Researcher: The target is a GerMN domain-containing protein from Nocardioides sp. S5: MCGCGTGQVQPVDRGVPVVLWLRGDDVLVPAPVDASCEDPSSEVVEATLRTLAAAPSTQERDRGLASALPPSARLELVATSDGLARVDVDLIDLGDPERLPFAVGQLVLSVTSAPGVDAVEMTTSGRLVEAPLPGGALADGAVTADDYAELLSGPDETADVPSDLGCPDPDPER

The starting nanobody, numbered sequentially rather than by an antibody scheme, is: QVQLQESGGGLVQPGGSLRLSCAASGTTDRLGLVGWYRQAPGKERELVASIWSGIITNYAESVEGRFTISRDNVKNTLYLQMNSLKPEDTAMYYCRDFLRNSWGQGTQVTVSS

Backbone model:
Amino acid sequence: MCGCGTGQVQPVDRGVPVVLWLRGDDVLVPAPVDASCEDPSSEVVEATLRTLAAAPSTQERDRGLASALPPSARLELVATSDGLARVDVDLIDLGDPERLPFAVGQLVLSVTSAPGVDAVEMTTSGRLVEAPLPGGALADGAVTADDYAELLSGPDETADVPSDLGCPDPDPER
Amino acid sequence: QVQLQESGGGLVQPGGSLRLSCAASGTTDRLGLVGWYRQAPGKERELVASIWSGIITNYAESVEGRFTISRDNVKNTLYLQMNSLKPEDTAMYYCRDFLRNSWGQGTQVTVSS
Repeated sequence: MCGCGTGQVQPVDRGVPVVLWLRGDDVLVPAPVDASCEDPSSEVVEATLRTLAAAPSTQERDRGLASALPPSARLELVATSDGLARVDVDLIDLGDPERLPFAVGQLVLSVTSAPGVDAVEMTTSGRLVEAPLPGGALADGAVTADDYAELLSGPDETADVPSDLGCPDPDPER
Repeated sequence: QVQLQESGGGLVQPGGSLRLSCAASGTTDRLGLVGWYRQAPGKERELVASIWSGIITNYAESVEGRFTISRDNVKNTLYLQMNSLKPEDTAMYYCRDFLRNSWGQGTQVTVSS
């Protein structure tokens, strides 16, 4: 069960909800959030949003983890329905615009780690926000973890996107 | 490749107004995250305003309340409306597409009596 004392660190990105932090200005790294995959989807999403809005912990910062989200960001879950989470974003100070795809990647990857959430749609003051994709294109609405998966690998890495990031999909009804 | 072309600069008296335009070509996608920079002689280039998704805006403190950034999706054009211009607004103004890391060639704004 516990790998402590053997020098192995358990992956935090499998079977639990996660948030994503930025390391070295170019890669997103999962970290645990205080929620359970057995909690309702909306509660898990709200926990990831609260954690994202609260800066990385001291231990996480000591590991070189940061956030591309500005400190003034407010993130509010508006609704969940049919695997879609709508999140209202209030970015009073955008900060460094070059980091925006990473900030959006943090949001999308964290929220889709919740059970039963496949896609995220961002709004601000009720208006749909076009999501910047890592390659420079724009999404016209909902975005998925796959859209941001390349941010989970550094520029010199060729690792595939983990298909098991976060909570497993809920069991189909019987 | 996206190509950006600024226009609308010129000489204006203090208190005057100008509207800068930045036309994009070489892409059919909308300008998703774009902004205006300026560089005065002997100074570093500084961000003046940015706009995300045509609706989320940010401004440098020195221009807030006087400048307005906007985007026309049909023309794929970025605008900067500059009101109440001051001599310290004198600079070369550049537009930038942040997602494609593309810059225009610049348009000069000179505020002088």

Modeller: Nothing here is measured in a lab: structures are predicted, and each effect is judged by how a model rates the interface.

Researcher: What does Arg100Lys, in the nanobody's CDR3, do?

Modeller: The variant ranks higher than the start, so the mutation is kept. Arginine only brushes the target's Gly136, whereas lysine makes a hydrogen bond to that loop residue's backbone. Both are positively charged, so the gain may come from lysine's smaller tip fitting better against the backbone.

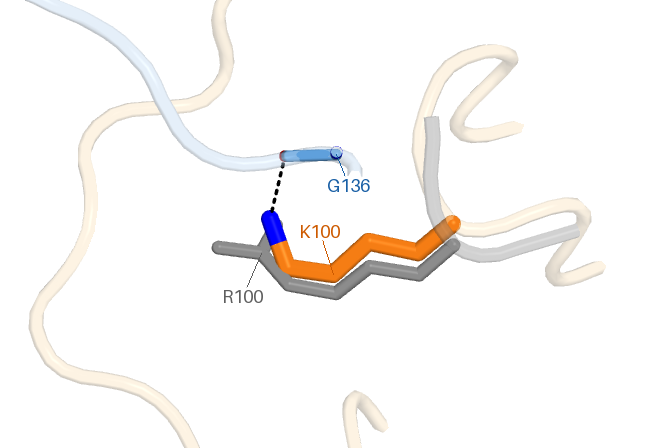
Arg100Lys, with the old side chain in gray, the new one in orange and the target's Gly136 in blue. In every panel, a dashed line is a polar contact in that particular model; the text follows the consensus of the predictions, so the two can differ.

Researcher: What about Leu33Ile, in CDR1?

Modeller: The modelled interaction gets weaker than in the best design so far, and leucine stays. It rests against Pro97 and Leu100 in a target helix. Isoleucine keeps those contacts and adds the target's Pro132, so the contacts don't explain the decline.

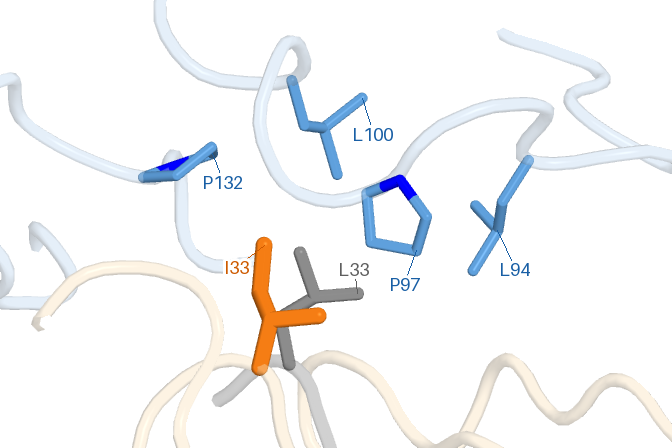
Leu33Ile beside the target's Leu94, Pro97, Leu100 and Pro132.

Researcher: And Gly32Leu, next door?

Modeller: This one ranks higher and is carried forward with Lys100. Glycine, lacking a side chain, hardly reaches the target's Glu130 and Leu138. Leucine settles against both and against Pro132, probably covering nonpolar loop surface that glycine leaves open.

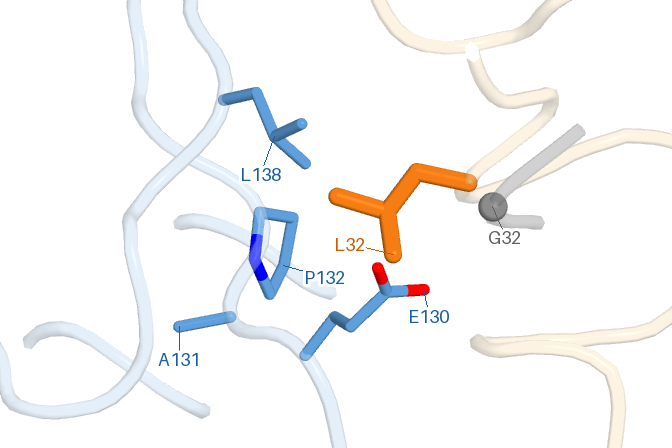
Gly32Leu with the target's Glu130, Ala131, Pro132 and Leu138.

Researcher: How does Arg96Asp, in CDR3, fare?

Modeller: It ranks far lower and is dropped. Arginine lies against the target's helix residue Glu98 and forms a salt bridge with it. With aspartate, the model cannot place the nanobody reliably. A likely reason is that reversing the charge turns attraction to Glu98 into repulsion.

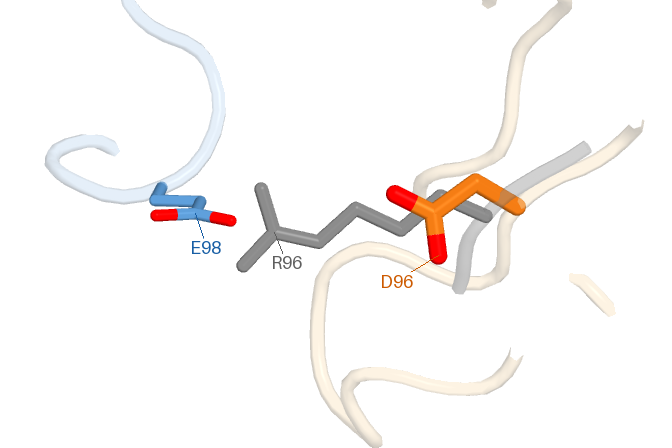
Arg96Asp and the target's Glu98.

Researcher: What happens with Ile55Thr, in CDR2?

Modeller: The modelled interaction weakens, so isoleucine remains. It leans on Thr124 and Arg127 in a target loop, which threonine only grazes. Even polar residues offer carbon surface to pack against, and the smaller, more polar threonine seems less able to use it.

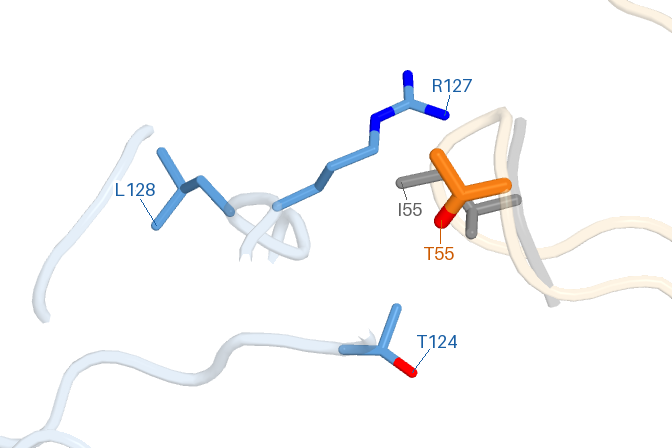
Ile55Thr near the target's Thr124, Arg127 and Leu128.

Researcher: And Phe98Leu, in CDR3?

Modeller: That variant ranks lower and is set aside. Phenylalanine covers the target's Pro97 and Glu98, while leucine reaches only Pro97. Elsewhere, the nanobody's Ser50 gains contact with that proline, but its Ser53 loses a hydrogen bond to the target's Glu130. The broad ring may suit this helix surface better and help hold the nanobody in position.

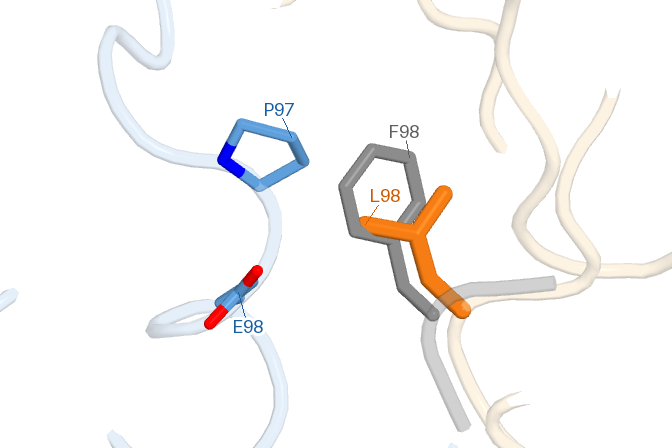
Phe98Leu with the target's Pro97 and Glu98.

Researcher: What is the effect of Ser53Gly, in CDR2?

Modeller: The modelled interaction gets much weaker, and serine is retained. It touches the target's Val129 and hydrogen bonds with Glu130, including its backbone. Glycine makes no lasting contact, and the nanobody's framework Arg71 also loses its salt bridge to Glu130. Serine's hydroxyl therefore appears to support a wider polar network around that glutamate.

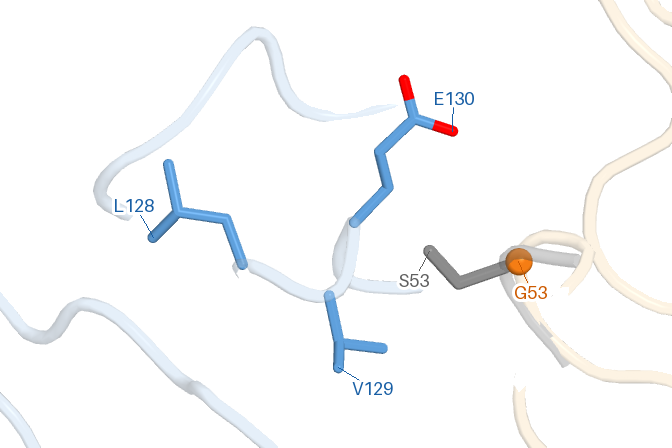
Ser53Gly beside the target's Leu128, Val129 and Glu130.

Researcher: How about Ile56Lys, in the same loop?

Modeller: It ranks far below the best design so far and is discarded. Isoleucine sits against the target's Thr124 and Val129, while the lysine variant has no dependable predicted arrangement. Placing a charge against this largely nonpolar patch is probably costly, because it must shed water without a good partner.

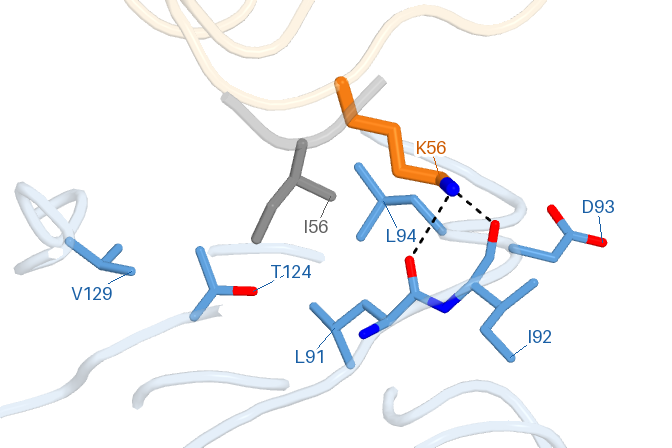
Ile56Lys with the target's Leu91, Ile92, Asp93, Leu94, Thr124 and Val129.

Researcher: What does Ile56Leu do?

Modeller: The ranking is essentially unchanged, so isoleucine stays. Leucine meets the same target residues, Thr124 and Val129. The side chains match in size and are both hydrophobic, which suggests that the placement of the branch matters little here.

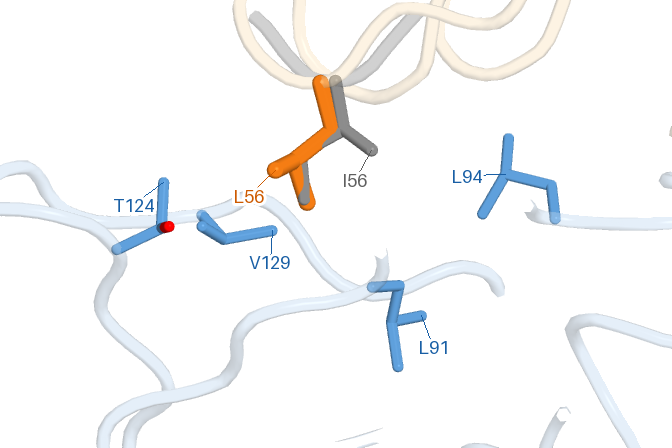
Ile56Leu near the target's Leu91, Leu94, Thr124 and Val129.

Researcher: And Ile56Thr?

Modeller: The modelled interaction becomes much weaker, and the mutation is left out. Threonine loses the target's Val129 and only skims Thr124, while the nanobody's Trp52 loses contact with the target's Leu94. Threonine branches as isoleucine does, so the likely problem is its smaller size and polar hydroxyl.

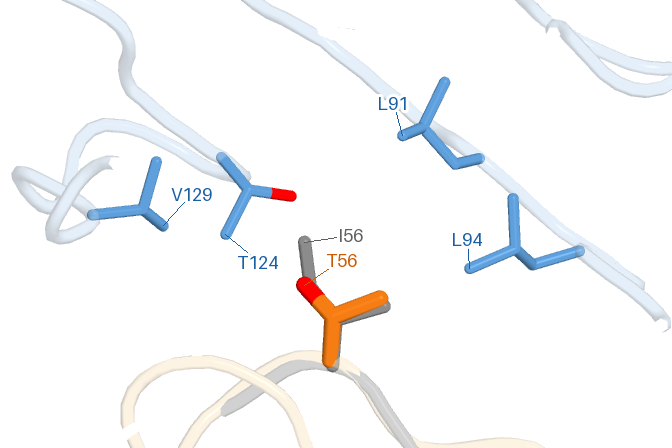
Ile56Thr beside the target's Leu91, Leu94, Thr124 and Val129.

Researcher: What comes of Ser53Trp?

Modeller: It ranks far lower, so serine stays. Tryptophan keeps the contact with the target's Val129 and the bond to Glu130's backbone, and reaches Met122 and Pro132, but lacks serine's other bond to Glu130.

The nanobody also shifts. Its Leu99 gains the target's Leu138, but its Leu32 comes away from Glu130 and Pro132, and its Leu33 from Pro97. The bulky ring seems to win its contacts by displacing others. Taken with the glycine result, this points to a site suited to a small polar side chain.

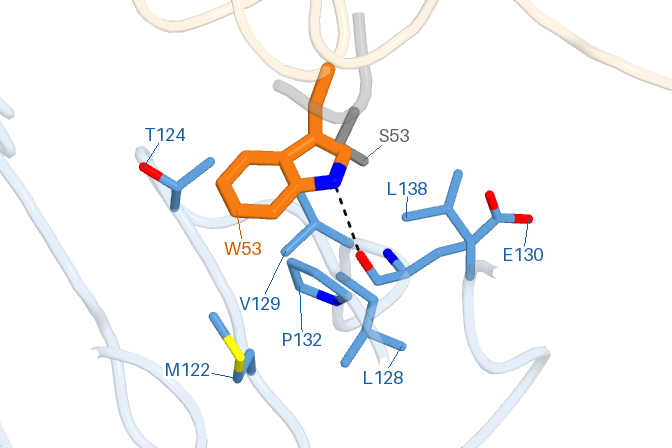
Ser53Trp among target residues including Met122, Val129, Glu130, Pro132 and Leu138.

Researcher: How does Ile56Phe fare?

Modeller: The modelled interaction gets stronger, and Phe56 joins Leu32 and Lys100 in the best design so far. The ring keeps isoleucine's contacts with the target's Thr124 and Val129 and extends to Leu91 and the strand residue Val89. The nanobody's Thr57 also gains a backbone-to-backbone hydrogen bond with the target's Leu94. Alongside lysine, leucine and threonine, this suggests a hydrophobic patch with more room than isoleucine fills.

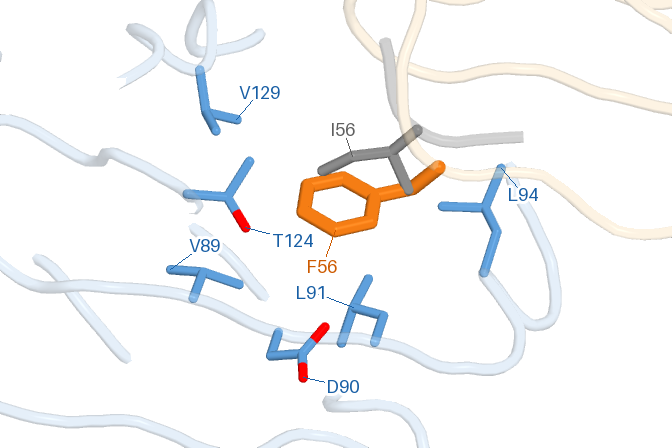
Ile56Phe with the target's Val89, Asp90, Leu91, Leu94, Thr124 and Val129.

Researcher: What about Ile51Pro, also in CDR2?

Modeller: The variant ranks far lower and is not kept. Isoleucine makes only glancing contact with the target's Leu94, yet with proline the model finds no trustworthy placement for the nanobody. So light a contact hardly explains that. Proline restricts the backbone and removes its amide hydrogen, which may distort the segment carrying the nanobody's Trp52 and Ser53.

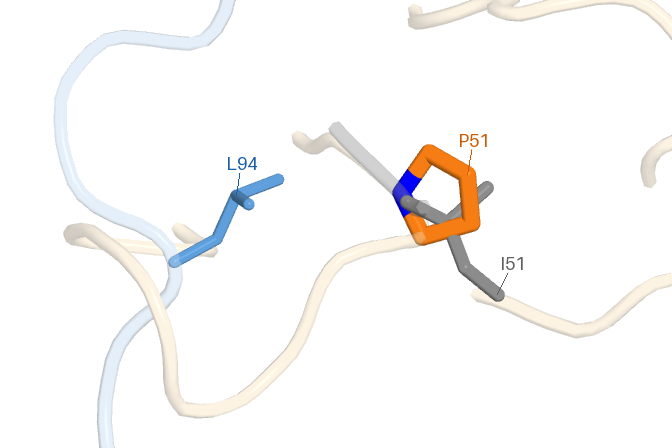
Ile51Pro, laid onto the earlier design's pose, with the target's Leu94.

Researcher: And Ile51Ser?

Modeller: The modelled interaction is weaker, so isoleucine remains. Serine brushes the target's Leu94 just as lightly, but the backbone hydrogen bond between that residue and the nanobody's Thr57 disappears. Both mutations at this position fit the idea that Ile51 contributes indirectly, by holding CDR2 in shape.

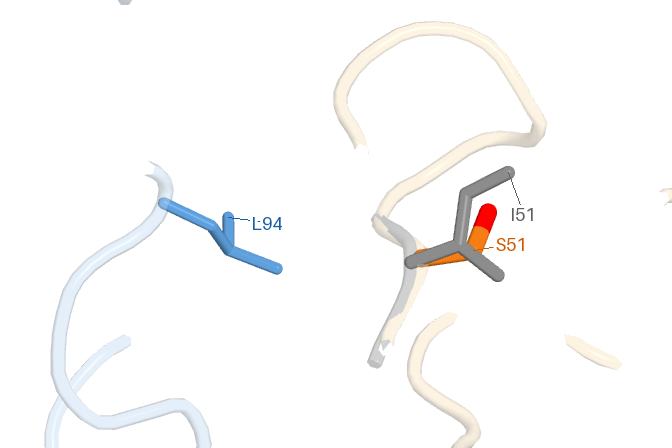
Ile51Ser near the target's Leu94.

Researcher: What does Leu99Phe do in CDR3?

Modeller: It ranks far lower, and leucine is retained. Either side chain rests on the target's Pro132, though the variant loses the contact between the nanobody's Asp29 and the target's Leu138. The larger ring may nudge the neighbouring loops, but the contacts do not fully explain so large a drop.

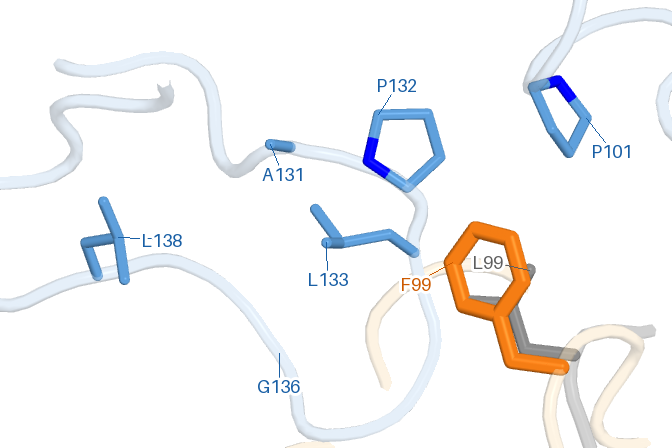
Leu99Phe with the target's Pro101, Ala131, Pro132, Leu133, Gly136 and Leu138.

Researcher: Which design is best overall?

Modeller: The one combining Gly32Leu, Ile56Phe and Arg100Lys. It ranks far higher than the start, and its interface is predicted with confidence. Its sequence is: QVQLQESGGGLVQPGGSLRLSCAASGTTDRLLLVGWYRQAPGKERELVASIWSGIFTNYAESVEGRFTISRDNVKNTLYLQMNSLKPEDTAMYYCRDFLKNSWGQGTQVTVSS

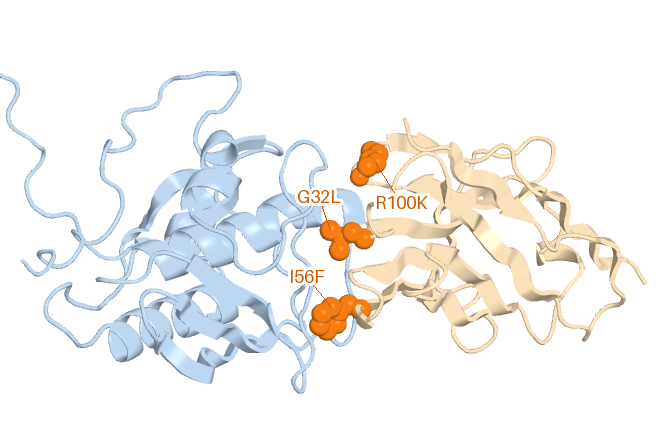
The whole final complex, with the target in pale blue, the nanobody in pale orange and the side chains that differ from the start as orange spheres.

Researcher: What does this target want from a binder?

Modeller: The predictions favor a hydrophobic centre built on CDR2. The nanobody's Trp52, never mutated here, contacts the target's Leu91, Leu94, Leu100, Val104, Met122, Val129 and Pro132. Beside it, binder position 56 does best with a large nonpolar side chain, phenylalanine, and isoleucine is preferred at 55 and at the apparently supporting position 51. Leucines at binder positions 32 and 99 cover the target loop around Pro132, while the nanobody's Leu33 and Phe98 cover the helix at Pro97.

Around that centre, they favor matched polar partners. The target's Glu130 takes hydrogen bonds from the nanobody's small Ser53 and salt bridges from its Arg30 and Arg71. The target's Glu98 pairs with the nanobody's positive Arg96, and the backbone of the target's Gly136 with lysine at binder position 100.

In the binder, the predictions argue against a negative charge at 96, charged or small polar residues at 56, proline or serine at 51, and glycine at 53. They also disfavor smaller side chains at 55 and 98, isoleucine at 33, and aromatic bulk at 53 or 99. Added size helps at 32 and 56, where it reaches more nonpolar surface while leaving the existing contacts intact.